Researcher: A proline sits in a loop of our target, just after a run of charged residues, and an antibody Fv is modelled against that loop. The target is a bacterial addiction module toxin of the HicA family.

Its sequence is: MNTKEILRILKREGWKEIRRKGSHVQLKHEDKPGLVTVPHPKRDLPAGTLRSIERQSGLRLRSR

The starting Fv is: VH: QVQLQESGPGLVKPSETLSLTCAVSGYSISNMVAAGWIRQPPGKGLEWIGSIYMSGSTYYNPSLKSRVTISVDTSKNQFSLKLSSVTAADTAVYYCAGNRLGKPNKVNWGQGTLVTVSS VL: QSVLTQPPSVSAAPGQKVTISCSGSSSNIGLVSVSWYQQLPGTAPKKLIYDNSKRPSGIPDRFSGSKSGTSATLGITGLQTGDEADYYCGTVDSNDSRVFGGGTKLEIK

Numbering is sequential along each chain, with antibody residues marked heavy or light and all others belonging to the target. How do the two meet?

Modeller: Every structure and outcome here comes from prediction, and none is measured. The proline, P33, lies against heavy W48, S51, Y53 and Y59. The light chain meets K16, K28, E30 and D31, while heavy-chain loops reach E13 and R55.

Researcher: What does light V34K do in CDR-L1?

Modeller: The valine only grazes E30. Predicted binding is greatly reduced. The lysine makes no salt bridge with E30, and light V92 loses its contact with K32, so a long charged side chain may unsettle the loops here.

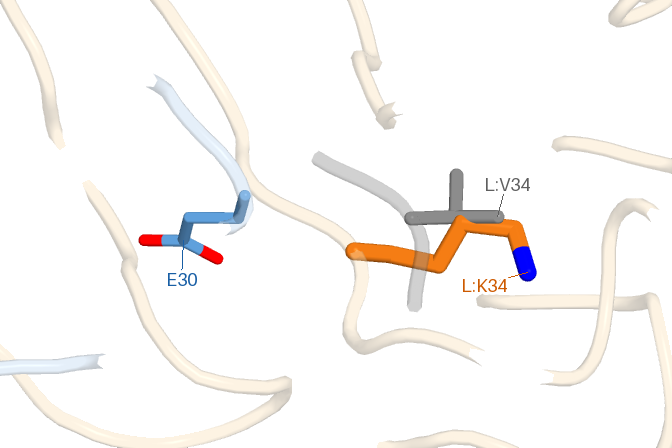
Light V34K beside E30, with the old side chain gray, the new one orange and the target blue. These views use one predicted model apiece and draw its polar contacts as dashes; the text follows the consensus of the predictions, so the two can differ.

Researcher: And heavy S55W together with light S94L?

Modeller: Heavy S55 rests on R55 and hydrogen-bonds to its backbone, while light S94 brushes K28. Predicted binding is essentially unchanged. The tryptophan leaves R55 for R60, possibly an even trade, and the leucine stays peripheral. Neither mutation is kept.

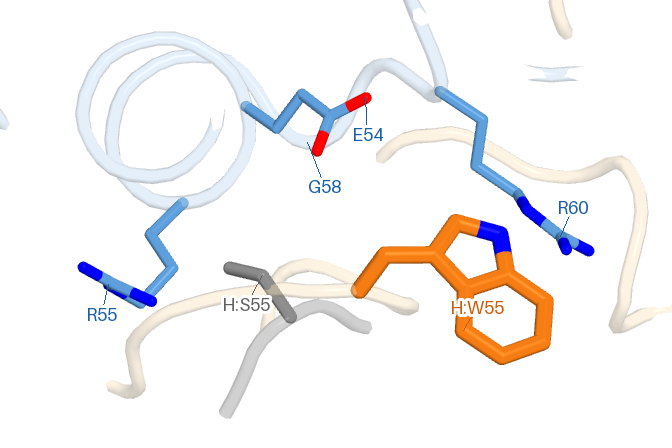
Heavy S55W with target E54, R55, G58 and R60.

Researcher: How about heavy N99Q with light S33D?

Modeller: Heavy N99, in CDR-H3, scarcely reaches K32. Light S33 lies against K16 and hydrogen-bonds to E30. Predicted binding is improved, and this candidate becomes the parent sequence. The glutamine packs against K32, and the aspartate forms a salt bridge with K16, though it sits near the like-charged E30. Heavy V107 also meets D31, and light D96 gains a backbone hydrogen bond with G34. Either mutation, or both, could be responsible.

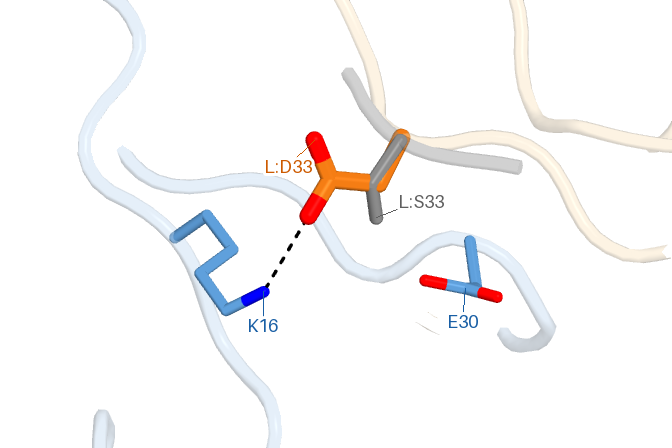
Light S33D with target K16 and E30.

Researcher: What happens with heavy L101R?

Modeller: The leucine makes only glancing contact with E13 and L59. The mutation leaves predicted binding about the same and is not retained. Arginine lies against L59 and hydrogen-bonds to the R60 backbone, but repulsion from nearby R12 may cancel those gains.

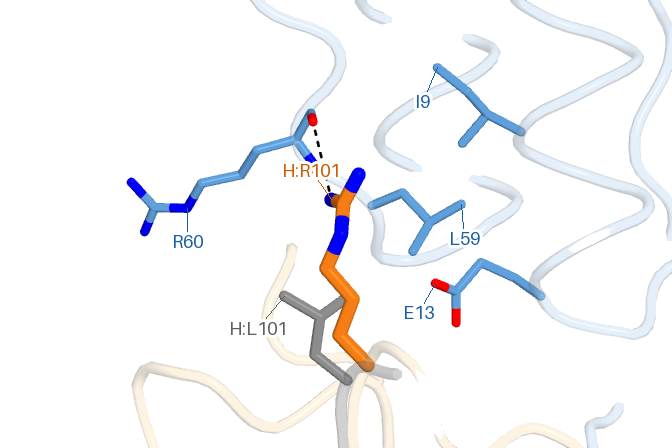
Heavy L101R with target I9, E13, L59 and R60.

Researcher: And next door, heavy G102N?

Modeller: The glycine hydrogen-bonds to E13 through its backbone. Predicted binding is unchanged, so glycine stays. Asparagine keeps the same bond, which needs no particular side chain, and small packing gains elsewhere make no evident difference.

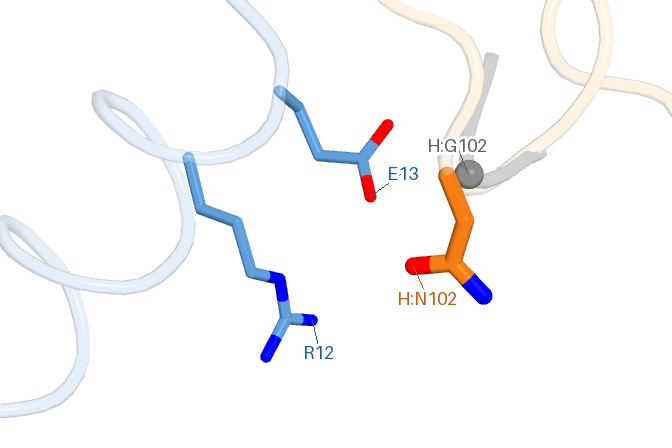
Heavy G102N with target R12 and E13.

Researcher: What about light D96N in CDR-L3?

Modeller: The aspartate forms a salt bridge with K28 and sits against G34, bonded backbone to backbone. Predicted binding is improved, and the mutation joins the parent sequence. Asparagine keeps the G34 contacts and hydrogen-bonds to K28, while heavy Y53 regains packing against P33. A neutral amide may cost less to strip of water than a carboxylate, while still satisfying the lysine.

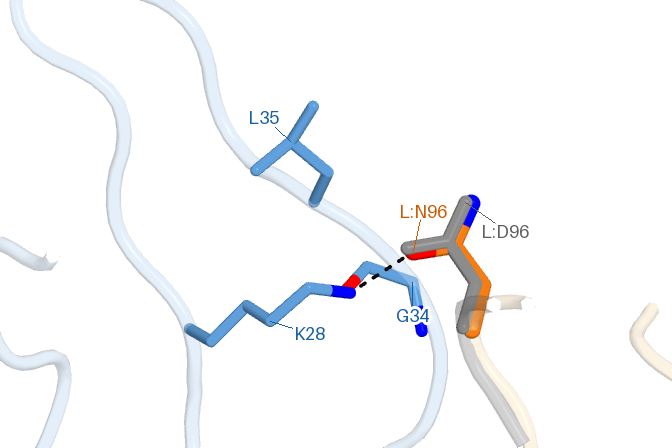
Light D96N with target K28, G34 and L35.

Researcher: How does heavy G102Y fare?

Modeller: The glycine still has its backbone bond to E13. With tyrosine, predicted binding is sharply reduced. That bond survives, but heavy Y53 loses W15 and G58, and heavy S57 loses its bond to R55. Since asparagine is tolerated, the likely trouble is the ring's bulk shifting the heavy chain on the target.

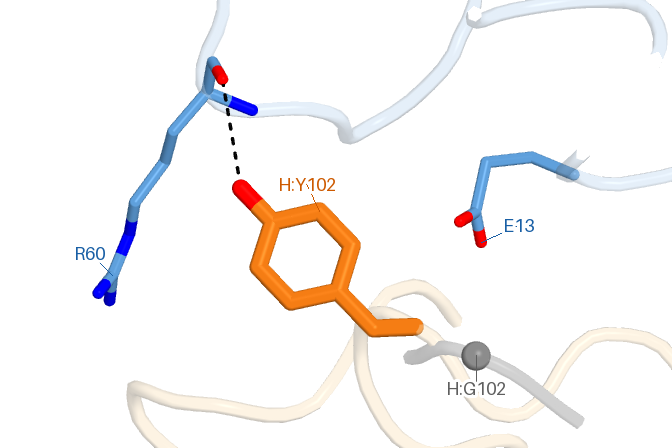
Heavy G102Y with target E13 and R60.

Researcher: And light N96F?

Modeller: The asparagine hydrogen-bonds to K28 and the G34 backbone. Predicted binding is reduced by a wide margin. Phenylalanine touches G34 and L35 but makes neither bond, and light L31 and heavy Y53 both lose packing. This position seems to need a small polar partner for K28.

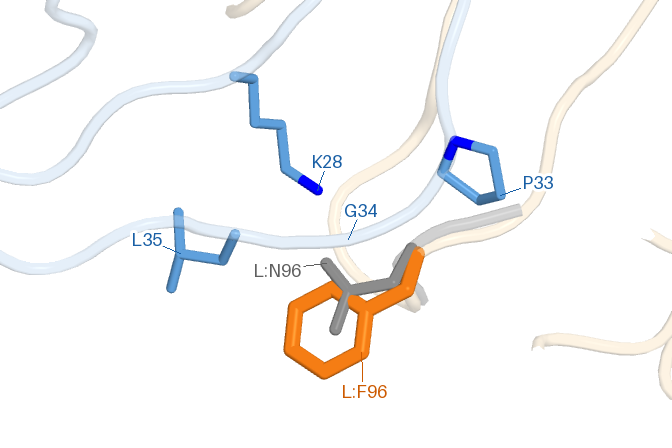
Light N96F with target K28, P33, G34 and L35.

Researcher: What does heavy S57G do in CDR-H2?

Modeller: The serine hydrogen-bonds to the R55 backbone. Predicted binding holds steady, and the parent sequence stays as it is. Glycine loses the bond, but heavy S55 finds new ones to the backbones of E54 and G58, which may compensate.

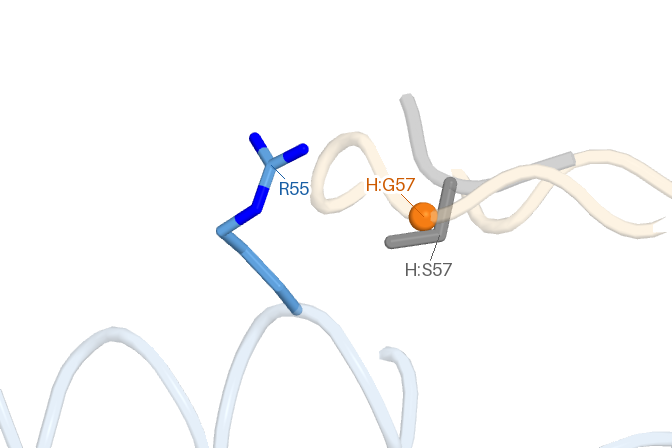
Heavy S57G with target R55.

Researcher: And heavy Y53W, in the same loop?

Modeller: The tyrosine nestles among target W15, K32, P33, S57 and G58, and hydrogen-bonds to the P33 backbone. Predicted binding is reduced. Tryptophan keeps most of the packing but loses W15 and bonds to the Q56 backbone instead. Tyrosine's shape and hydroxyl probably fit this spot more closely.

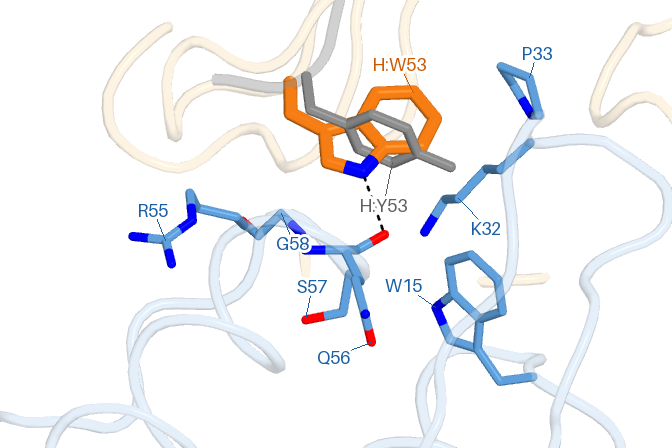
Heavy Y53W with target W15, K32, P33, R55, Q56, S57 and G58.

Researcher: What about light T91S?

Modeller: The threonine only skims E30. This candidate's predicted binding is reduced. Serine skims E30 in the same way, so the contacts do not explain the loss.

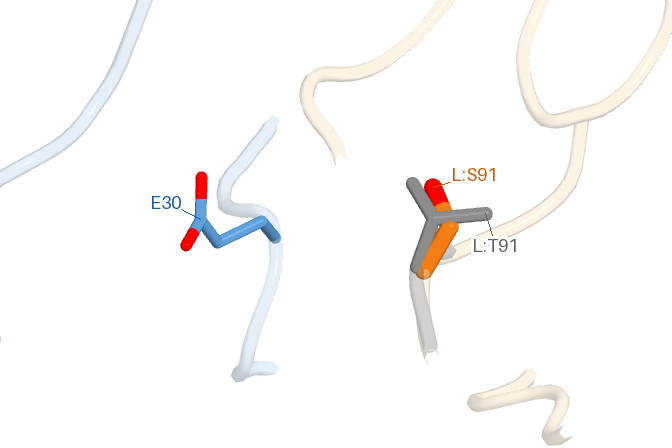
Light T91S with target E30.

Researcher: How does light R98I turn out?

Modeller: This CDR-L3 arginine forms a salt bridge with D31, hydrogen-bonds to its backbone, and lies against D31 and P33. Predicted binding is improved, and the mutation enters the parent sequence. Isoleucine packs along D31, K32 and P33. Light Y37 and K47 already give D31 polar partners, so a compact nonpolar surface may serve better here than another flexible, charged side chain.

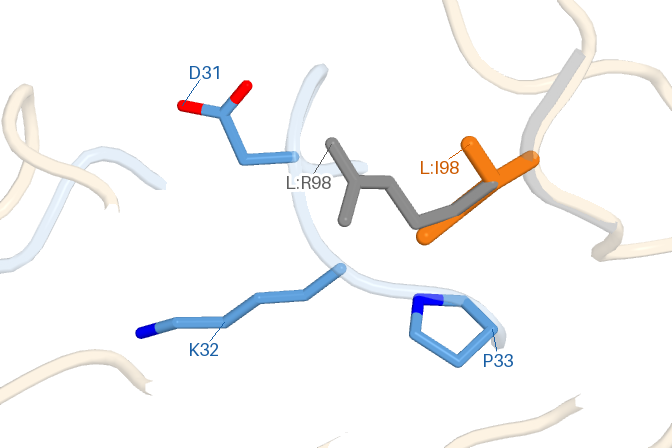
Light R98I with target D31, K32 and P33.

Researcher: And heavy Q99S?

Modeller: The glutamine rests against D31 and K32. Predicted binding is much the same, and glutamine is retained. Serine hardly reaches K32, which suggests that the glutamine's packing contributes little in this parent sequence.

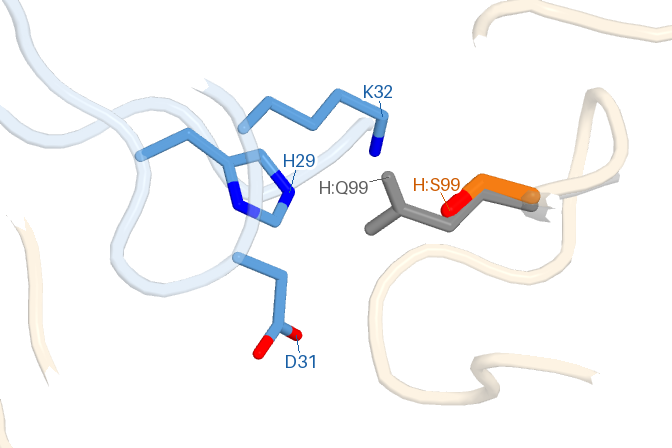
Heavy Q99S with target H29, D31 and K32.

Researcher: What comes of pairing heavy P104V with light S35N?

Modeller: The proline lies against E13, and the serine hydrogen-bonds to E30. Together the mutations reduce predicted binding. Valine still touches E13, and asparagine bonds to D31 and the E30 backbone, but heavy Q99 and light I98 lose their packing against D31. Crowding there or a looser CDR-H3 could be the cause, and the pair does not separate them.

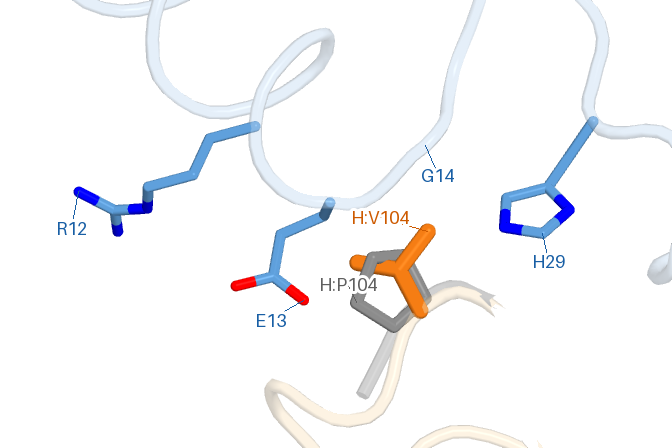
Heavy P104V with target R12, E13, G14 and H29.

Researcher: And light Y50F, in the framework?

Modeller: The tyrosine has only marginal contact with E30. Predicted binding is unchanged, and the mutation is left out. Phenylalanine is equally marginal, so the hydroxyl appears to matter little.

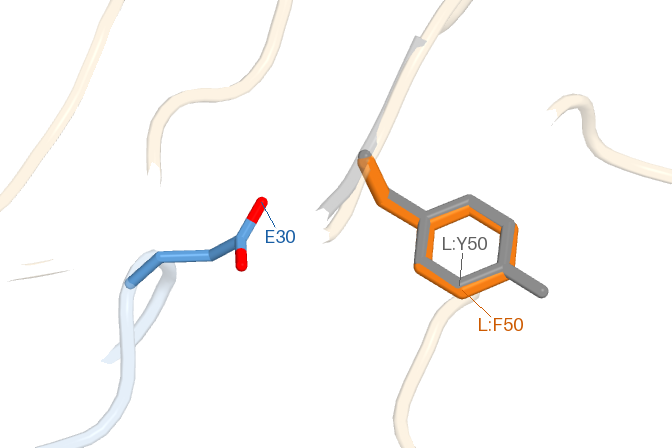
Light Y50F with target E30.

Researcher: How about heavy Q99N with light D93E?

Modeller: The glutamine contacts D31 and K32, while the aspartate's backbone hydrogen-bonds to K28. Predicted binding is reduced for the pair. Asparagine keeps only K32, and glutamate loses the K28 bond. Because serine is tolerated at heavy 99, light D93E is the likelier cause, though it never appears alone.

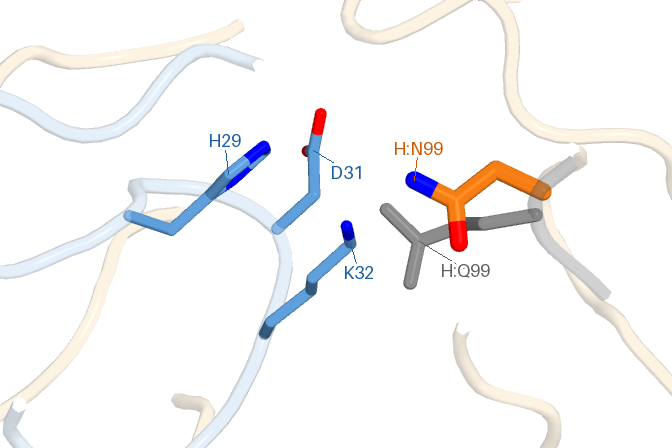
Heavy Q99N with target H29, D31 and K32.

Researcher: What do heavy L101Y and heavy P104T do together?

Modeller: The leucine brushes E13 and L59, and the proline sits against E13. Predicted binding is strongly reduced. Tyrosine packs against E13 and L59 and bonds to the R60 backbone, but threonine has no stable target contact, and light I98 loses K32. Both candidates that replace this proline fare worse, hinting that it shapes the loop, but each carries a second mutation.

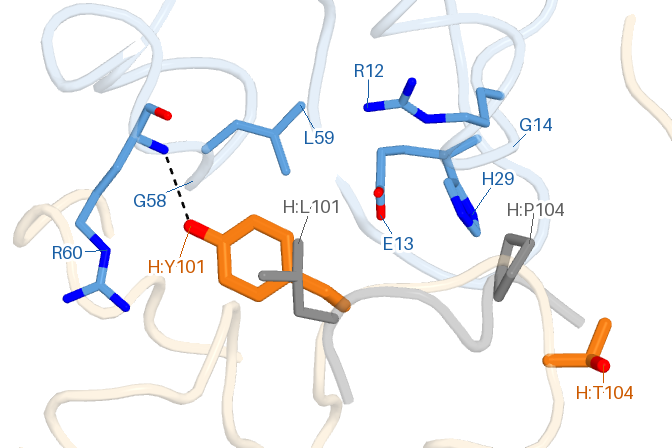
Heavy P104T and L101Y with target R12, E13, G14, H29, G58, L59 and R60.

Researcher: And heavy S30R with heavy V33I, in CDR-H1?

Modeller: The serine just reaches R60, and the valine lies against K32 and G58. Predicted binding is effectively unchanged, so neither is carried forward. Both new residues repeat the old contacts, which probably explains the even result.

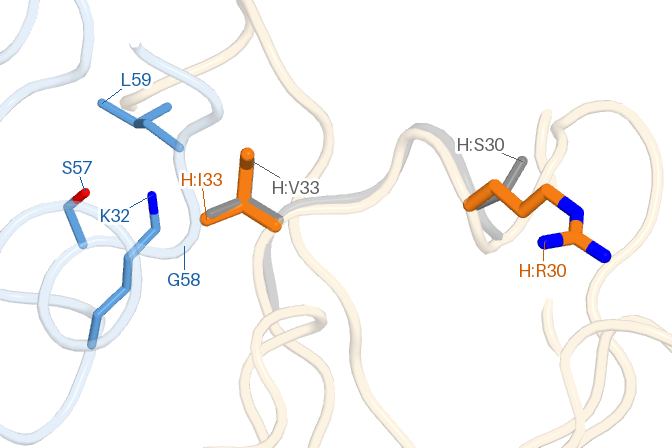
Heavy V33I and S30R with target K32, S57, G58 and L59.

Researcher: Which design comes out best overall?

Modeller: It carries heavy N99Q with light S33D, D96N and R98I. Its predicted binding is greatly improved over the start, and its interface is modelled with confidence.

Its sequence is: VH: QVQLQESGPGLVKPSETLSLTCAVSGYSISNMVAAGWIRQPPGKGLEWIGSIYMSGSTYYNPSLKSRVTISVDTSKNQFSLKLSSVTAADTAVYYCAGQRLGKPNKVNWGQGTLVTVSS VL: QSVLTQPPSVSAAPGQKVTISCSGSSSNIGLVDVSWYQQLPGTAPKKLIYDNSKRPSGIPDRFSGSKSGTSATLGITGLQTGDEADYYCGTVDSNNSIVFGGGTKLEIK

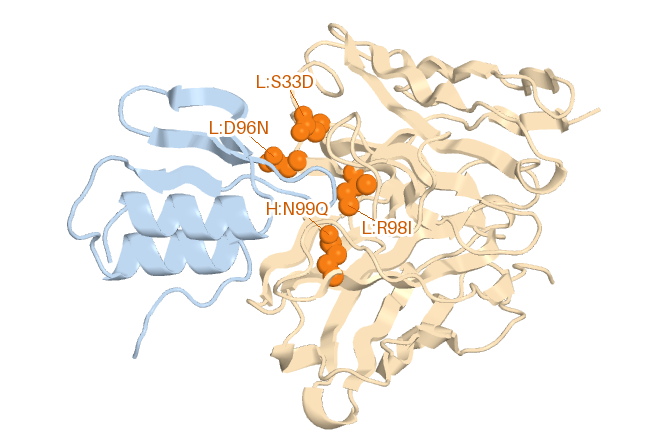
The whole final complex, with the target pale blue, the binder pale orange and side chains that differ from the start as orange spheres.

Researcher: So what does this target want from a binder?

Modeller: The predictions favor a close fit around the stretch from K28 to G34. P33 takes aromatic neighbors in heavy W48, Y53 and Y59, with tyrosine preferred to tryptophan at heavy 53. Light 98 does better as an isoleucine lying along the loop than as an arginine, while light Y37 and K47 supply polar partners for D31. At light 96, a neutral amide facing K28 is favored over both an acid and an aromatic ring, so a salt bridge is not automatically the best choice. K16 pairs with light D33 and D51, although the gain with light D33 is not separated from heavy N99Q.

The predictions argue against large rings at heavy 102 and light 96, lysine at light 34 and serine at light 91. More tentatively, they favor keeping heavy P104 and light S35 and D93. Extra contacts out toward R60 bring no predicted gain in these candidates, so the fit around the proline loop comes first.